# Reading a mixed surface: a two-helix face against a nucleotidyltransferase domain

This site asks one small protein to solve two problems at once. One part of the target's surface is greasy and wants to be covered by side chains that avoid water. Right beside it lies a rim rich in acidic groups, which calls for positive charge. A binder has to serve both without letting the demands of one spoil the other.

The target is a nucleotidyltransferase domain-containing protein from a Leptospiraceae bacterium, and the binder is a 77-residue minibinder. The structures and outcomes described here are all computed by a model; they are plausible, but nobody has checked them by experiment.

Target sequence: MIIQEIQNIIYKKQDEIQILCQKYHIESLRIFGSAIRKDFTMNSDIDLLVEFKKEKIPGFIGFIKIQNEISKIFERHVDLNTPEDLHDFFKEKVNKEAERIYVAA

Starting design: NEEEKVREEVKALLEYFAREREELKRDGESLDYLIRELKRMQRKIIRKIRRRLPDSDELIREIRERFSPLMELFKRQ

Predicted complex (target, then binder):
């Protein structure tokens, strides 16, 4: 379960998250990692798993731009990841624990 | 081809990081976040290459060599 501090940010900023995800053609956005496992600290990044709509996948610079904009919404650094970015060992665990914060209609 | 697309994107990415570094220095800002991002992007790019391009050791070495000058520059802070 997402820790309360991060849940509050998601609730407060859900319109901004939706607008950003629509702007960048995001199919789904999920949260995982320390914000779920309750080992979150003041220095923790927020780990997000993003899936883009087919043929709308950004290049490297576009990806960083999206990550920076999401970080501004969360007021904390976000480590944005695609499924391809995940180590195979962690891929199944992340898929099981990750919680959805946005899905395209 | 795929290797050339990766080289072009890496070149553009490193130019982006070099510009961001100069802006942060000019404004007197910390480089810590940018250093972490540079290392994180290098790791993600190498993982992507290994997954999609078999026999990619030479490309990976080339990518590491391209990142190295900027990483050394950041370490001097």

On the target, the greasy patch is formed by Phe60, Ile61, Phe63 and Ile64. Polar Gln67, Asn68 and His77 lie to one side, and the acidic rim includes Asp45, Asp79, Glu84, Asp85 and Asp88. The binder meets all this with its first two helices. From helix 1, Glu9, Leu13, Tyr16 and Phe17 lie against the greasy patch. From helix 2, a run of basic residues reaches the acidic rim, while Met41 and Ile45 add to the greasy contact. The starting design is the first parent.

## The acidic rim and the phenylalanine

The first mutant has lysine in place of Arg52, near the end of the binder's helix 2. In the parent, Arg52 forms a salt bridge with the target's Glu84. The mutant is predicted to bind about as well as the parent, which stays unchanged. Lys52 has no steady contact with the target, and the binder's Lys48 also loses its packing against Glu84. The positive charge is kept, and the likely inference is that this particular salt bridge contributes little.

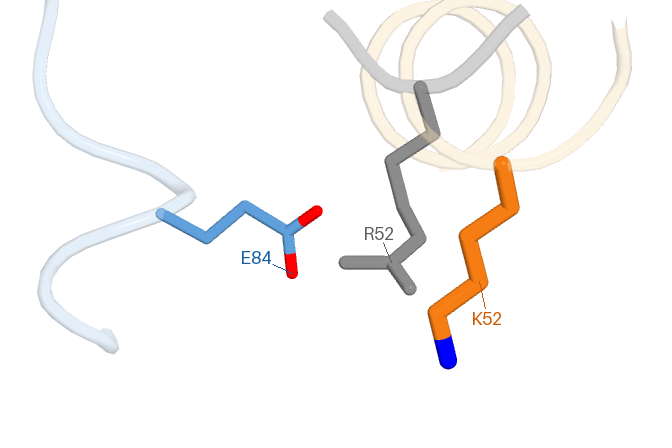
Close-up of lysine in place of Arg52 in the binder, with the old side chain in gray, the new one in orange and the target's Glu84 in blue. In every panel, a dashed line is a polar contact in that particular model; the text counts only contacts that most of the models share.

The next replacement is on helix 1: tyrosine in place of Val10, a small greasy residue that only grazes the target's Phe60. This mutant is predicted to bind more weakly, so the parent is kept. Tyr10 touches Phe60 no more firmly than valine does. Elsewhere, the binder's Tyr16 gains a hydrogen bond to Asn68, but Met41 loses its packing on Phe60. Perhaps the larger side chain disturbs its neighbors without earning a contact of its own.

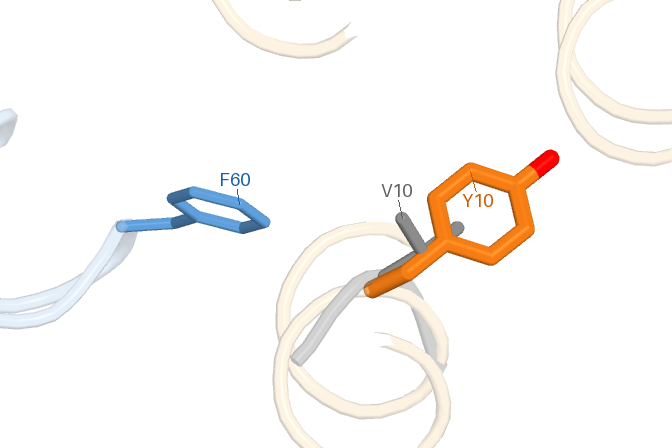
Close-up of tyrosine in place of Val10 in the binder, beside the target's Phe60.

One helical turn further along, glutamate takes the place of Leu13, which packs on Phe60 in the parent. The mutant is predicted to bind far more weakly, and the parent remains. The model no longer settles on a trustworthy placement for the binder, so there are no new contacts to interpret. A charged side chain is a poor match for a greasy patch, which is the probable reason.

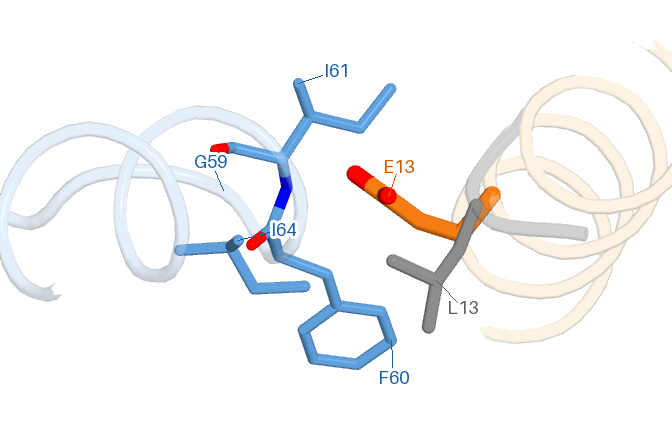
Close-up of glutamate in place of Leu13, laid onto the earlier design's pose, with the target's Gly59, Phe60, Ile61 and Ile64.

## The histidine side and the start of helix 1

At the beginning of helix 2, arginine stands in place of Tyr33. The tyrosine hydrogen-bonds to the target's Asn68 and packs on His77. With arginine, the mutant is predicted to bind more tightly, and it becomes the new parent. Arg33 still packs on His77 but gives up the bond to Asn68, which the binder's Tyr16 now makes instead; Leu13 also gains packing on Ile61. Added positive charge may suit a target surface this acidic, although Arg33 forms no salt bridge, so the contacts explain the gain only in part.

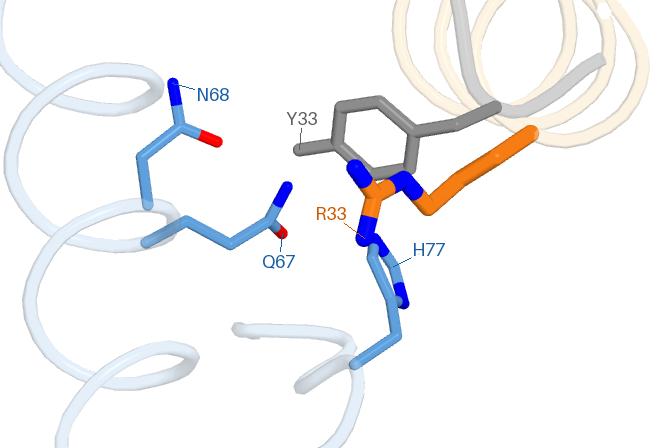
Close-up of arginine in place of Tyr33 in the binder, near the target's Gln67, Asn68 and His77.

Back on helix 1, the replacement is isoleucine in place of Glu9, whose side chain lies against Phe60. The mutant is predicted to bind far more weakly, and the parent is retained. Again the model gives no dependable placement. The result is surprising on its face, since a greasy side chain might be expected to suit a phenylalanine. The known contact does not explain the loss.

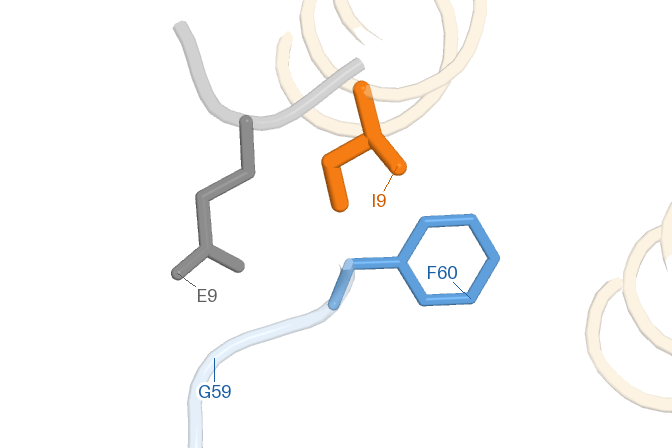
Close-up of isoleucine in place of Glu9 in the binder, with the target's Gly59 and Phe60.

## The far end of helix 2

Position 48 sits between the two kinds of surface. Here arginine comes in place of Lys48, which packs on both Phe60 and Glu84 of the target. The mutant is predicted to bind more tightly and takes over as the parent. Arg48 leaves Phe60, keeps its packing on Glu84 and forms a salt bridge with Asp85, while the binder's Arg52 now packs on Glu84 as well. The new pairing of opposite charges is a reasonable explanation for the gain.

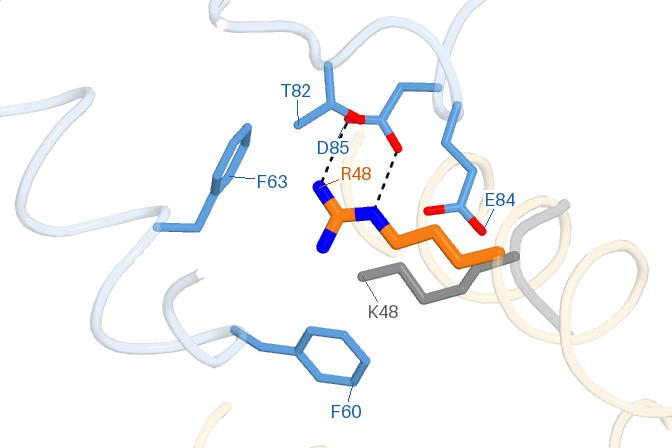
Close-up of arginine in place of Lys48 in the binder, with the target's Phe60, Phe63, Thr82, Glu84 and Asp85.

Next comes lysine in place of Arg51. The arginine is well connected: its side chain hydrogen-bonds to the backbone of Glu84 and Leu86, packs on Glu84 and forms a salt bridge with Asp88, though it also sits close to the like-charged Lys91 of the target. This mutant is predicted to bind about as well as the parent, which carries on unaltered. Lys51 loses the bond to Leu86 but keeps the others, along with the closeness to Lys91; Arg52 loses its packing on Glu84. Keeping the positive charge, and with it the salt bridge to Asp88, may be what matters most here.

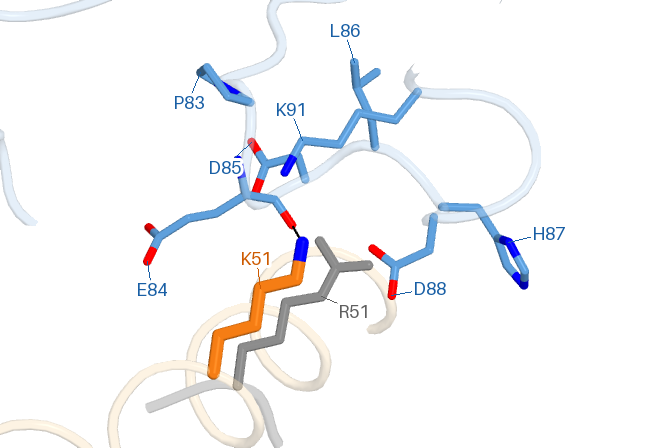
Close-up of lysine in place of Arg51 in the binder, among the target's Pro83, Glu84, Asp85, Leu86, His87, Asp88 and Lys91.

## Back along both helices

The next mutant has lysine in place of Glu37, the one acidic residue that helix 2 presents to the target. Glu37 hydrogen-bonds to Gln67 and His77 and packs on His77. The mutant is predicted to bind far more weakly, so the parent holds. Lys37 keeps its contacts with His77 but loses Gln67. The disturbance spreads: the binder's Arg33 moves from His77 to Asn43, Arg36 loses its salt bridge with Asp45, and Val10 loses Phe60. Lys44 does gain a hydrogen bond to Asn81, and Arg48 packs on Phe60. Reversing the charge probably crowds a stretch of helix already rich in arginine.

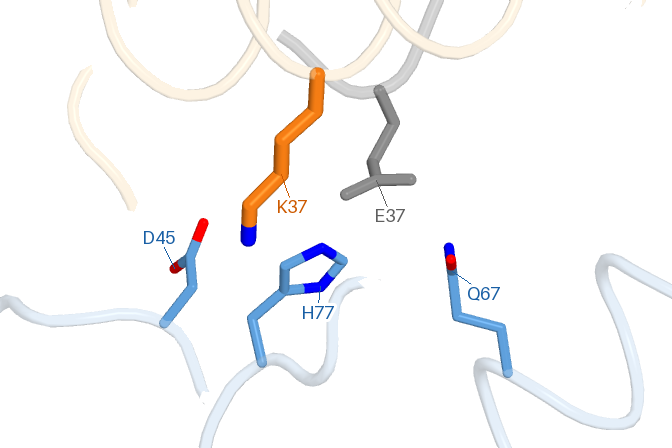
Close-up of lysine in place of Glu37 in the binder, with the target's Asp45, Gln67 and His77.

Position 10 comes up again, this time with phenylalanine in place of Val10, which in the current parent packs properly on Phe60. The mutant is predicted to bind more weakly, and the parent is not replaced. Phe10 merely brushes Phe60, and at the acidic rim Arg47 loses its packing on Asp85 while Arg48 and Arg52 lose theirs on Glu84. As with tyrosine, added aromatic bulk brings no better contact, which suggests that size is the difficulty.

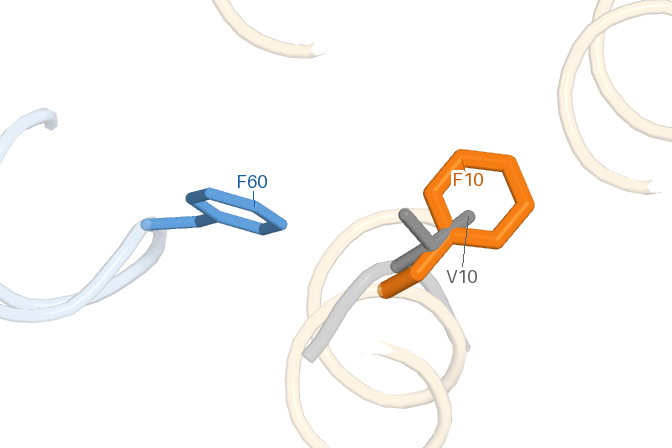
Close-up of phenylalanine in place of Val10 in the binder, beside the target's Phe60.

Aspartate in place of Ala12 follows. Ala12 sits at the margin, with only a light touch on the target's Ile61. The mutant is predicted to bind about as well as its parent, and the parent stands. Asp12 has the same light touch. A position with so little contact likely has little to lose, even when a charge is introduced.

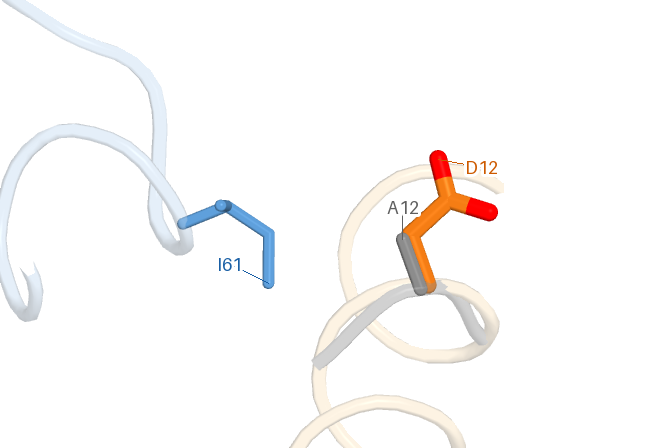
Close-up of aspartate in place of Ala12 in the binder, near the target's Ile61.

In the middle of helix 2, tyrosine is placed where Arg40 was. That arginine forms salt bridges with both Asp45 and Asp79 and packs on Asp79. This mutant is predicted to bind far more weakly, and the parent goes forward without it. Tyr40 packs on Asp79 but can form neither salt bridge. Tyr16 and Glu37 also lose their hydrogen bonds to Asn68 and Gln67; new packing by Arg36 on His77 and by Met41 on Phe60 does not make up for it. The loss of a positive charge facing two aspartates is the most likely cause.

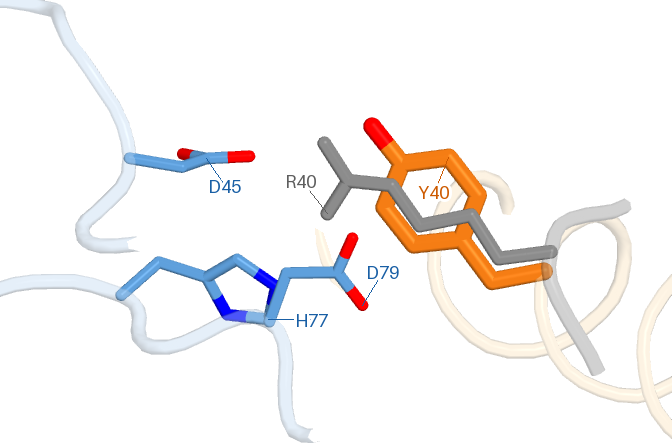
Close-up of tyrosine in place of Arg40 in the binder, with the target's Asp45, His77 and Asp79.

## The chain's start and the edges of helix 2

Serine in place of Asn1 changes the very first residue of the binder, in a loop with no steady contact with the target. The mutant is predicted to bind about as well as the parent, which is left as it is. Ser1 makes no steady contact either, and exchanging one small polar residue for another away from the interface would be expected to matter little.

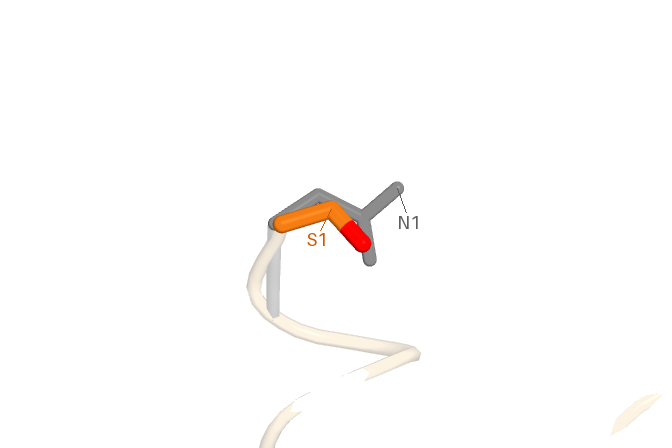
Close-up of serine in place of Asn1 in the binder, with no target residue close enough to be drawn.

Position 48 returns with tyrosine in place of Arg48, the residue that packs on Glu84 and forms a salt bridge with Asp85. The mutant is predicted to bind more weakly, and the parent survives. Tyr48 turns to Phe60 and drops both acidic partners. Met41 joins it on Phe60 while Val10 leaves. Arg40 gains hydrogen bonds to Gln67 and to the backbone of Leu80, but loses its salt bridge with Asp45 and its packing on Asp79. Greasy contact seems a poor exchange for positive charge at this spot.

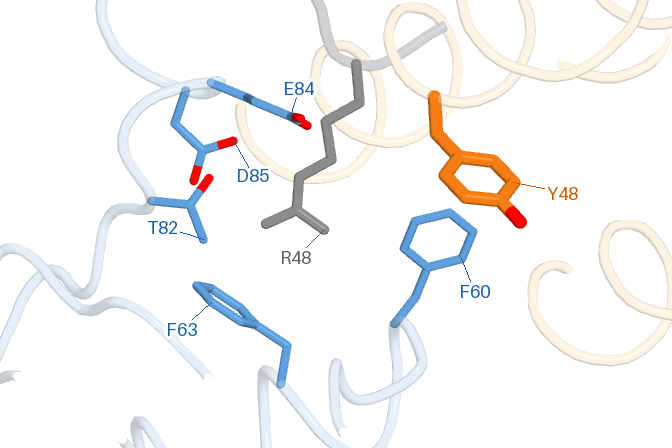
Close-up of tyrosine in place of Arg48 in the binder, with the target's Phe60, Phe63, Thr82, Glu84 and Asp85.

Glu9 is also revisited, with histidine in its place. In the parent, Glu9 packs on Gly59 and Phe60. The mutant is predicted to bind far more weakly, and the parent keeps its glutamate. As with isoleucine, no reliable placement emerges. Both replacements remove the negative charge, which may be relevant, but no contact in the model shows why that charge should be needed.

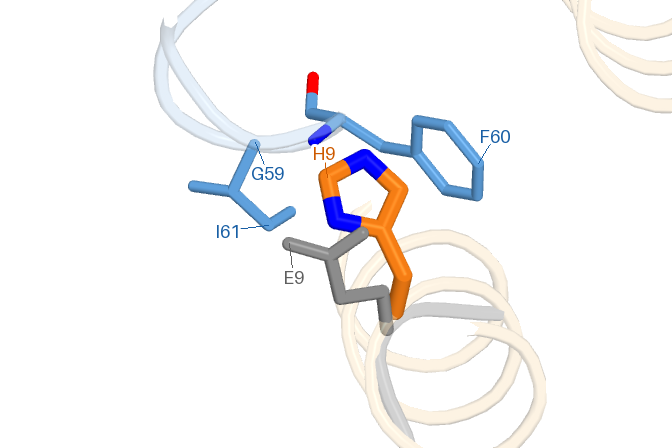
Close-up of histidine in place of Glu9, laid onto the earlier design's pose, with the target's Gly59, Phe60 and Ile61.

Arginine in place of Gln42 tests a part of helix 2 that has no steady contact with the target. The mutant is predicted to bind about as well as the parent, so nothing is carried forward. Arg42 finds no steady partner. Extra positive charge presumably helps little where it meets nothing on the target.

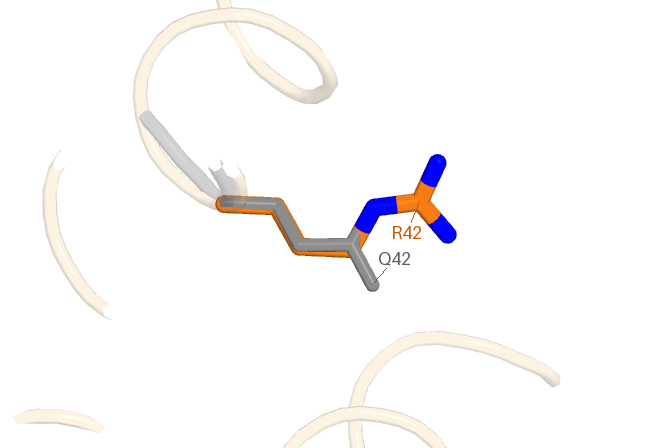
Close-up of arginine in place of Gln42 in the binder, with no target residue close enough to be drawn.

The last mutant has tryptophan in place of Met41, which packs on Phe63 and Ile64 in the greasy patch. It is predicted to bind more weakly, and the parent stays. Trp41 keeps both contacts and adds Phe60, and Lys44 gains a hydrogen bond to Asn81. In return, Val10 loses Phe60, Leu13 loses Ile61 and Arg52 loses its packing on Glu84. The large ring probably gains its own contact at its neighbors' expense.

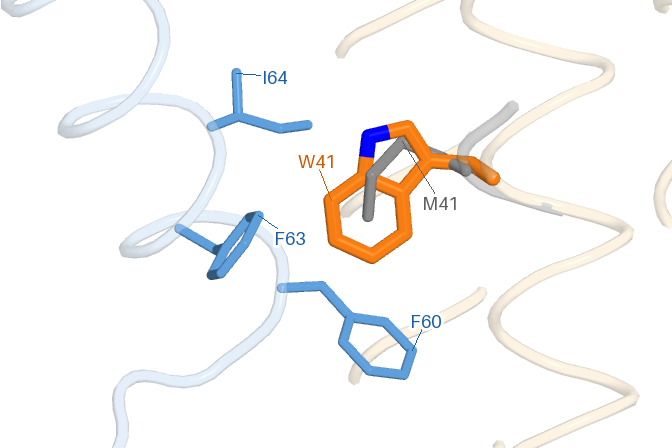
Close-up of tryptophan in place of Met41 in the binder, against the target's Phe60, Phe63 and Ile64.

## The best design and what this target wants

The best design overall is the starting one with arginine at both positions 33 and 48. It is predicted to bind far more tightly than the start, and its modelled placement on the target is confident.

Final design: NEEEKVREEVKALLEYFAREREELKRDGESLDRLIRELKRMQRKIIRRIRRRLPDSDELIREIRERFSPLMELFKRQ

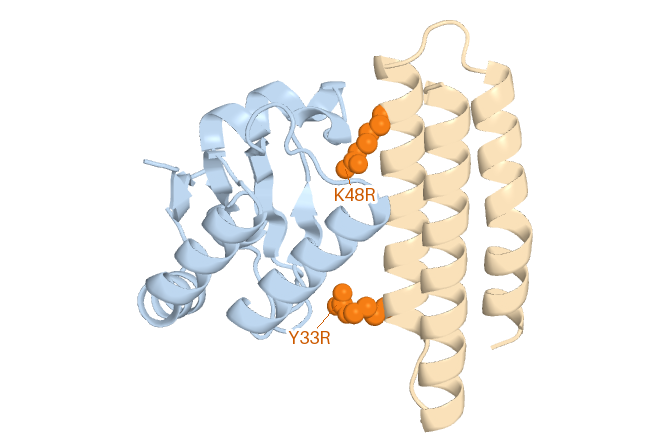
The whole final complex, with the target in pale blue, the binder in pale orange and the side chains that differ from the start as orange spheres.

Against the greasy patch around Phe60, the predictions favor side chains of modest size: leucine at 13, valine at 10 and methionine at 41. They speak against charge at 13 and against aromatic bulk at 10 and 41. More contact at one position is no gain if its neighbors lose theirs.

Along the acidic rim, they favor positive charge. Arginine at 40 faces Asp45 and Asp79, and tyrosine is a poor substitute. At 48, arginine does better than either lysine or tyrosine. At 51 and 52, lysine and arginine come out alike, so charge seems to matter more there than the exact side chain. Arg36, Lys44 and Arg47 also meet acidic residues and look worth keeping, though no replacement tests them.

Positive charge is not welcome everywhere, however. Glu37, facing Gln67 and His77, is best left acidic rather than made lysine. Glu9 should also stay, since neither isoleucine nor histidine is tolerated in the predictions, even if the reason is unclear. At 33, arginine is preferred to tyrosine, with an explanation that is only partial.

Positions 1, 12 and 42 barely engage the target, and the replacements tried there make no predicted difference. They offer freedom to adjust other properties, but little prospect of tighter binding.